Mutating a nanobody against an archaeal lipoyl synthase

The nanobody covered a mostly helical surface of an archaeal lipoyl synthase, where charged side chains surrounded a few hydrophobic ones. All structures and changes in binding described here came from computation, not experiment.

Target: MIAGEVCTRGCRFCAVGTVRTPPDLDPEEPRELADAVKRMGLSYAVITVVNRDDLSDGGASHYKECIQRVSETNPGVGLELLCSDLDGNLDSLEMLLEGLPLKVFAHNVECVPRLDSVVRDPRASFEQSLKILRYAKEIRPDLMTKTSLMVGLGETDEEISEAMAMVREAGVDMITLGQYLQPSIRHLPIDRFPEPESFADWDGTARGLGFRAVASGPLVRSSYRAGLLWEEAMGGEPVVTRDSTGSAVSHIFSAERATSAKVENP

Starting nanobody: QVQLQESGGGLVQPGGSLRLSCAASGFTFSKNPMRWYRQAPGEEREFVAFISLSGRFKNYADSVKGRFTISRDNGKNTLYLQMNSLKPEDTAVYFCVADQQGFNLSWGQGTQVTVSS

In silico complex, binder last:
Amino acid sequence: MIAGEVCTRGCRFCAVGTVRTPPDLDPEEPRELADAVKRMGLSYAVITVVNRDDLSDGGASHYKECIQRVSETNPGVGLELLCSDLDGNLDSLEMLLEGLPLKVFAHNVECVPRLDSVVRDPRASFEQSLKILRYAKEIRPDLMTKTSLMVGLGETDEEISEAMAMVREAGVDMITLGQYLQPSIRHLPIDRFPEPESFADWDGTARGLGFRAVASGPLVRSSYRAGLLWEEAMGGEPVVTRDSTGSAVSHIFSAERATSAKVENP
Amino acid sequence: QVQLQESGGGLVQPGGSLRLSCAASGFTFSKNPMRWYRQAPGEEREFVAFISLSGRFKNYADSVKGRFTISRDNGKNTLYLQMNSLKPEDTAVYFCVADQQGFNLSWGQGTQVTVSS
């Protein structure tokens, strides 16, 4: 959603364009984002970013301004940030999260550790992603922390279970699992399409590990029913697959509008 | 090799104060969060306080909130614990702990604090 149309990383699963030197940040983006959330009348919003390794703080100050402005303009709206790994910079993470009005801090591990070098940009790793998630929980224990795994990239079932255990041990509260869908023929091929029963088994495994909220299914994305998932983590009703007729869709913006923002320099 | 050396422990009367220090070396101090733990005889180690790598965030065990203050000086690679209004139940060996990224904790040797009535 924010910090530009292009990413400084070339992950092999991601449809976002890659450059080494992206355009400057848009100083109007905080206001524009806040106004967009207001126009949609959302009760819960998921805000996403691209990687900005070209910025000294990875974009953290800009993300903070965006979230603060959305919160100020939209009192009572629940906010979730799907953040980059900030190039592992824990000082940038501290600056970002200090006083930040979030319900959920999310960062995706994307794949099992063995597949880091195949799936992710060389600057990304499962270990670095867990470092960010663990630290976010340590400095802001009031926040729910969340990650996502894609399935069908060449992993085994045992590796999925092991990765979930590692994620849970890092203190992550919420997890989603979904089918990898190939963005174009230039991206990684799909290794498998697990049966719905496999996703149900992973749901049970994750809950047995102590995740406070779980969404597991072929169409699940990291933003899938995010407000309801946060409510589940806080002790509410478990998220279940529902039809699209509205009993749980007050956060449509958060689900479909949570992708990286496109920003033009003024 | 990580080295953590605590100092400043001793004997103090109830209601008194002590300031513990921990000199750190063998790692990049300013890039690691720090903690104090304590262990009374026959007890398991107990969390006391946490400080983030920049000092922006601090957390305390309920038993010490309002009485203890954790701080750090990244220029001197030193962690501190100011302990005020000490009680007999604060009697323990106090440990400086470094989180070495990736779930590894490094422990100092500890310093004895004794609060006797």

Numbering is sequential along each chain, without an antibody scheme. Mutations always refer to the nanobody. Each variant was compared with the template, the best design up to that point.

1. The first variant combined F50W, R56Q and D99S. In CDR2, F50 had rested against target E138 and I139, and R56 had formed salt bridges with target E94 and E98. D99 in CDR3 had sat near the like-charged target E138. Predicted binding was greatly reduced. No reliable pose emerged, so the cause was unclear, although glutamine lacks the charge that those bridges needed.

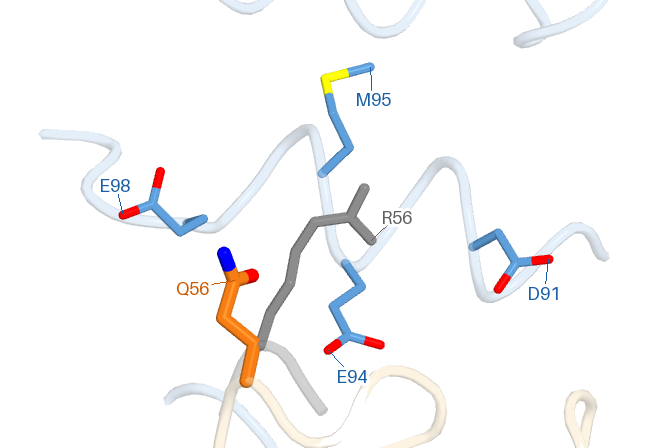
R56Q near target E94 and E98, with the old side chain gray, the new one orange and target residues blue. Here and below, any dashes link polar atoms that lie close in one sampled model; the text follows the consensus of the predictions, so the two can differ.

2. S52R and F57W enlarged two CDR2 residues. S52 had hydrogen-bonded to target E94, while F57 had lain against target E94, E98, I139 and R140. The pair was predicted to be very damaging. The nanobody could not be placed with confidence, perhaps because the added bulk crowded the interface.

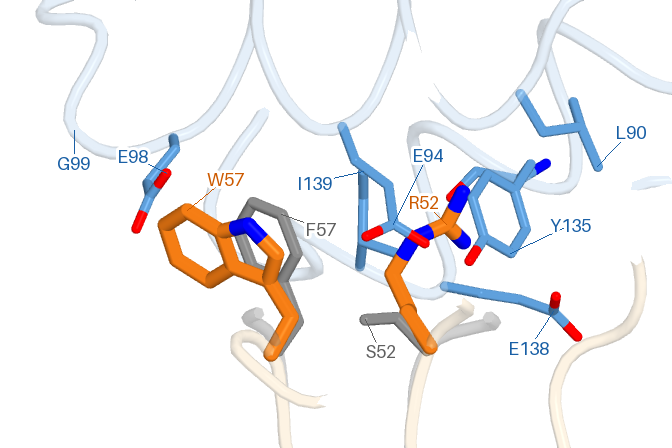
S52R and F57W near target E94, Y135 and I139, with the variant overlaid on the template's pose.

3. F50L, R56K and N59M altered the ring beside target E138, the arginine bridging target E94 and E98, and an asparagine hydrogen-bonded to the backbone of target E138. A large predicted loss followed. The pose was again uncertain. Methionine cannot supply that hydrogen bond, and keeping a positive charge at 56 did not rescue the combination.

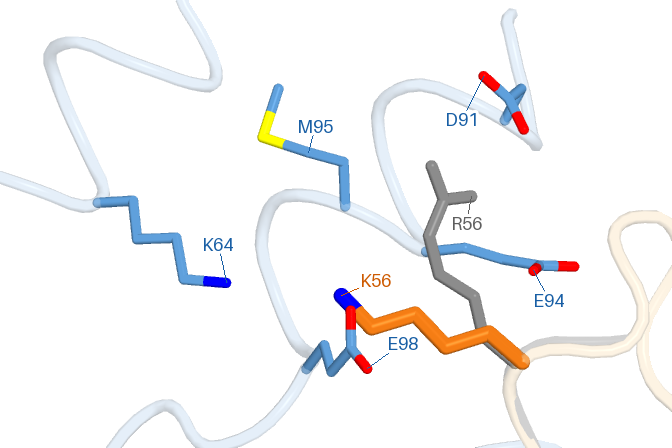
R56K near target E94 and E98, with the variant overlaid on the template's pose.

4. D99E and G102V both fell in CDR3, where D99 had been near target E138 and G102 had made no lasting contact. Predicted binding was improved, and this variant became the template. E99 formed a salt bridge with target R134, probably thanks to its longer reach. V102 leaned on target L130 and K131, and its backbone hydrogen-bonded to target E127. Either mutation could have accounted for the gain.

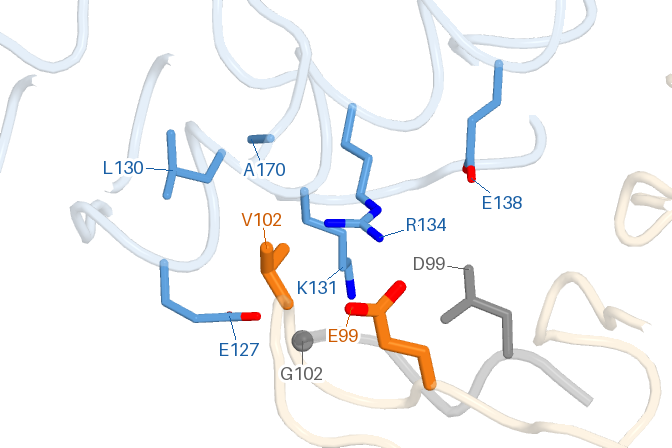
D99E and G102V with target E127, L130, K131 and R134.

5. K31N and R35E changed CDR1. K31 had paired with target D91, and R35 with target E138, though R35 also lay near the like-charged target R134. The mutations were predicted to diminish binding. N31 made no lasting contact, and E35 put a negative charge beside target E138. The two lost salt bridges probably outweighed any relief from repulsion by R134.

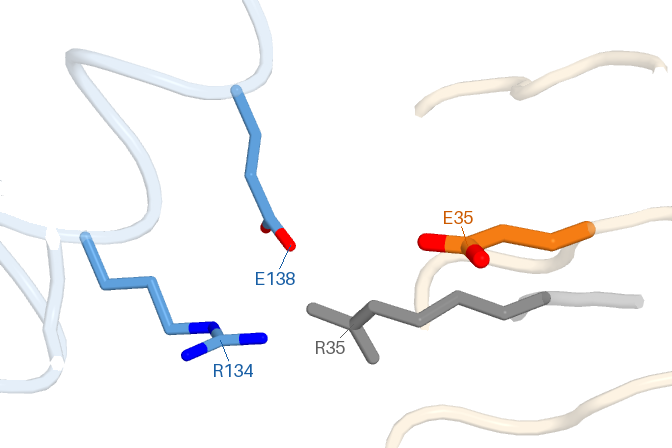
R35E with target R134 and E138.

6. P33Q replaced a CDR1 proline that touched target Y135, and R56H replaced the arginine bridging target E94 and E98. This combination was predicted to be harmful. Q33 still touched Y135, but H56 made only a hydrogen bond to E98. Histidine, shorter and mostly neutral, was probably a poor substitute beside these acids, although losing the rigid proline may also have mattered.

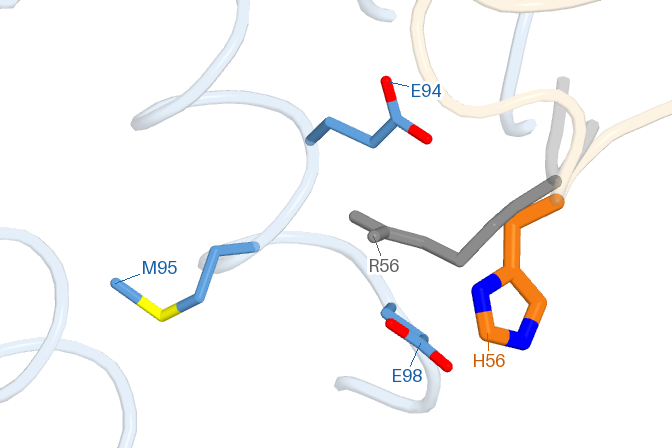
R56H with target E94, M95 and E98.

7. L53I and F57Y were conservative CDR2 mutations. L53 had nestled against target L90, D91 and Y135, with a backbone hydrogen bond to Y135, and F57 had touched target E94, E98 and I139. The result was a predicted gain, and both were carried forward. I53 kept the same partners, while Y57 retained only E94 and I139, so the contacts did not explain the improvement.

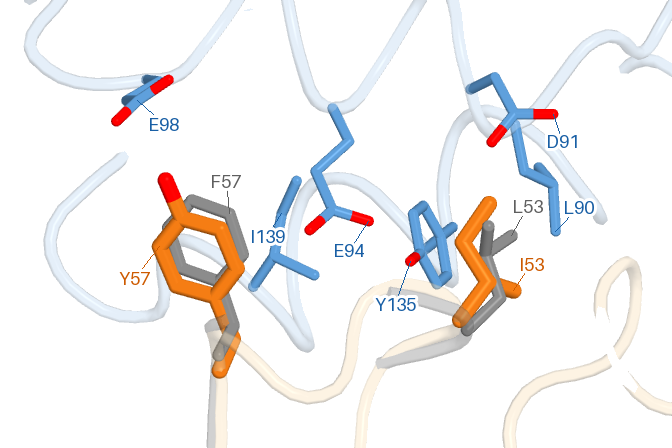
L53I and F57Y with target L90, E94, Y135 and I139.

8. N32S in CDR1 came with F103R and L105D in CDR3. N32 and L105 had made no lasting contacts, whereas F103 had lain against target L130, M166, E169 and A170. The trio was predicted to boost binding and became the template. R103 formed salt bridges with target E162 and E169 while still touching M166, and D105 paired with target R134. S32 had no steady partner. Better charge matching was the likely reason, though no mutation was tested alone.

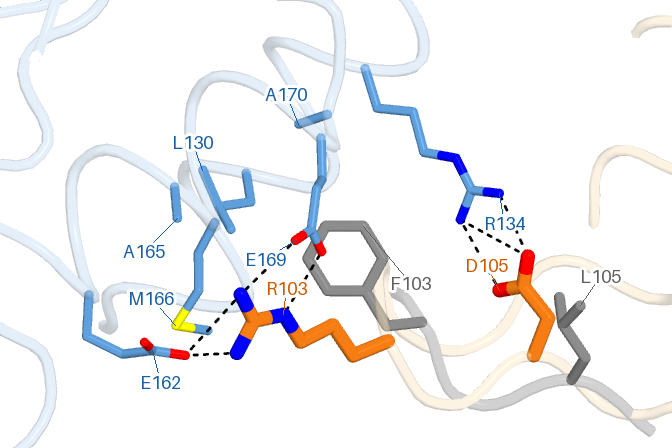
F103R and L105D with target R134, E162, M166 and E169.

9. I53R and R56V exchanged hydrophobic and charged character within CDR2. I53 had sat against target L90, D91 and Y135, and R56 had paired with target E98. Predicted binding fell sharply. No dependable pose was found. Arginine may have fitted poorly between L90 and Y135, and valine could not form a salt bridge.

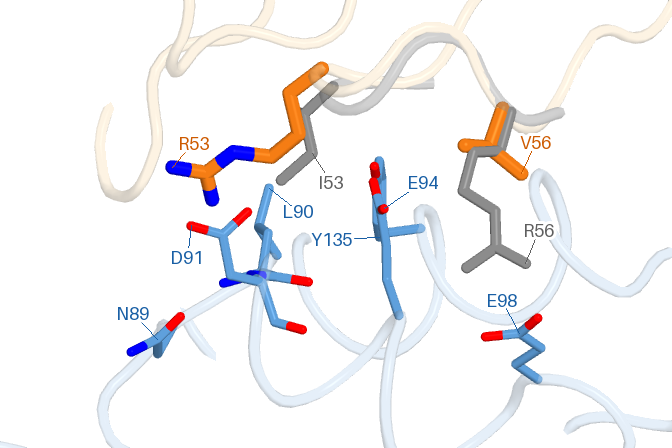
I53R and R56V near target L90, E98 and Y135, with the variant overlaid on the template's pose.

10. F50I and R56S shrank the residues touching target E138 and E98, respectively. They were predicted to be highly damaging. I50 still reached E138, but S56 only grazed target E94, and nanobody S52 and I53 no longer lay against target Y135. Losing the bridge to E98 and loosening the hold on Y135 plausibly both contributed.

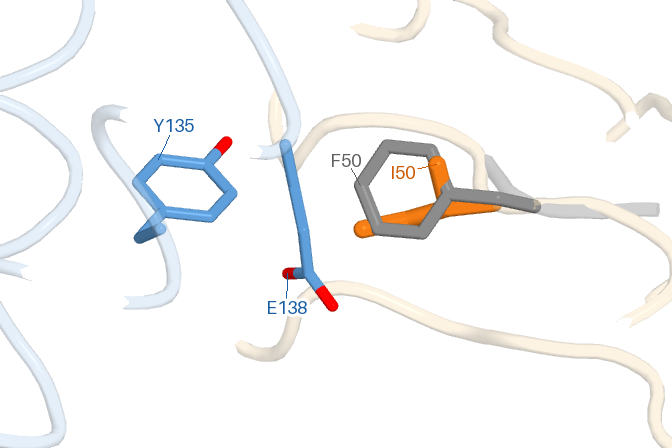
F50I with target Y135 and E138.

11. K31L, R35E and S52W replaced the partners of target D91 and E138, along with a serine now resting on target Y135. Predicted binding was far weaker. The nanobody adopted a different pose, with L31 against target R114 and V118, W52 against target V118, L188, P189 and D191, and E35 without a steady partner. Removing two salt bridges while adding a bulky ring probably made the original pose unfavorable.

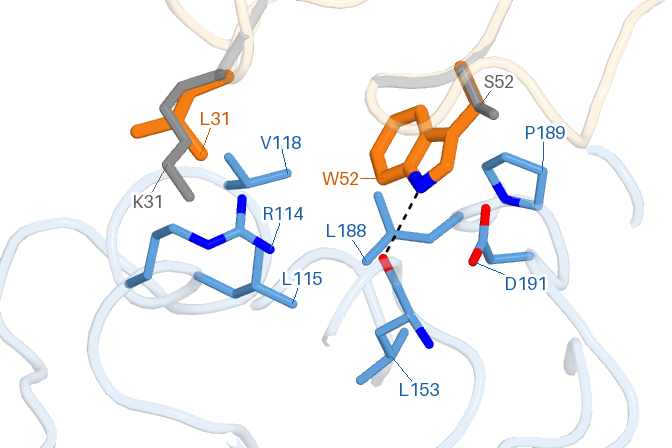
K31L and S52W with target R114, V118, L188 and P189, with the template overlaid on the variant's pose.

12. R56H was paired with Q101N in CDR3. R56 had bridged to target E98, and Q101 had touched target E127. This brought a large predicted loss. N101 gained a hydrogen bond to E127, but H56 merely brushed target E94, and nanobody R103 lost its bridge to target E162. The new bond apparently could not make up for two missing charge pairs.

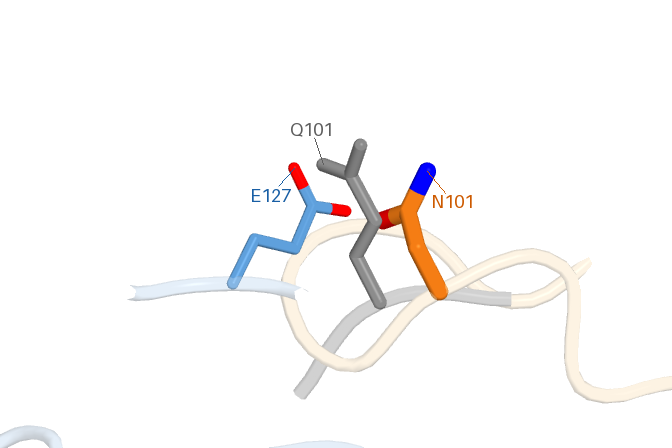
Q101N with target E127.

13. S52T, S54R and V102K changed a serine against target Y135, a serine hydrogen-bonded to target E94, and a valine against target L130, E169 and A170. The set was predicted to diminish binding greatly. T52 kept its contact and R54 paired with target D91, but the pose shifted, K102 made only glancing contacts, and nanobody E99 lost its bridge to target R134. A long, charged lysine may have been ill suited to the valine's partly hydrophobic niche.

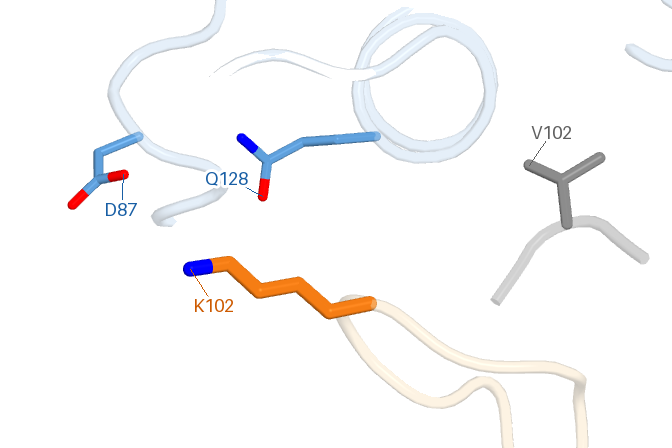
V102K with target D87 and Q128, with the template overlaid on the variant's pose.

14. V102I and R103H altered adjacent CDR3 residues. V102 had touched target L130, E169 and A170, and R103 had bridged target E162 and E169. Predicted binding was much reduced. I102 lay against target E127, L130 and R134, with a backbone hydrogen bond to E127, while H103 scarcely reached the target. The lost salt bridges were a likely cause, though the larger isoleucine may have contributed.

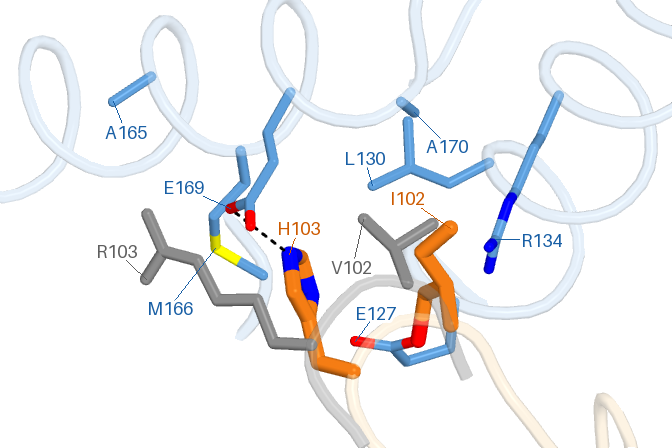
V102I and R103H with target E127, L130, M166 and E169.

The best design was variant 8, carrying N32S, L53I, F57Y, D99E, G102V, F103R and L105D. Its predicted binding was greatly improved over the starting nanobody, and its interface was modelled with confidence.

Final nanobody: QVQLQESGGGLVQPGGSLRLSCAASGFTFSKSPMRWYRQAPGEEREFVAFISISGRYKNYADSVKGRFTISRDNGKNTLYLQMNSLKPEDTAVYFCVAEQQVRNDSWGQGTQVTVSS

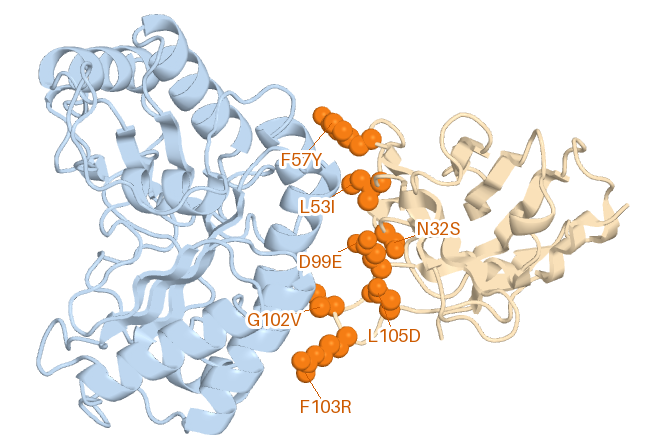
The final complex, with the target pale blue, the nanobody pale orange and the side chains that differ from the start as orange spheres.

For this target, the predictions favored matched charges around compact hydrophobic contacts. Nanobody K31, R35, R56 and R103 supplied positive partners for target D91, E138, E98 and the E162/E169 pair, respectively, while nanobody E99 and D105 supplied negative partners for target R134. Nanobody P33 and I53 covered target L90 and Y135, V102 fitted against target L130 and A170, and aromatic F50 and Y57 lay on target E138 and I139, respectively. Small polar S54 and N59 added hydrogen bonds.

The predictions disfavored replacing R56, which accompanied a loss every time, even with lysine. They also argued against reversing the charge at nanobody position 35, removing it at 31 or 103, enlarging S52, replacing F50, or putting long basic side chains at 53 or 102. Because mutations always came in groups, these preferences remained inferences about individual positions.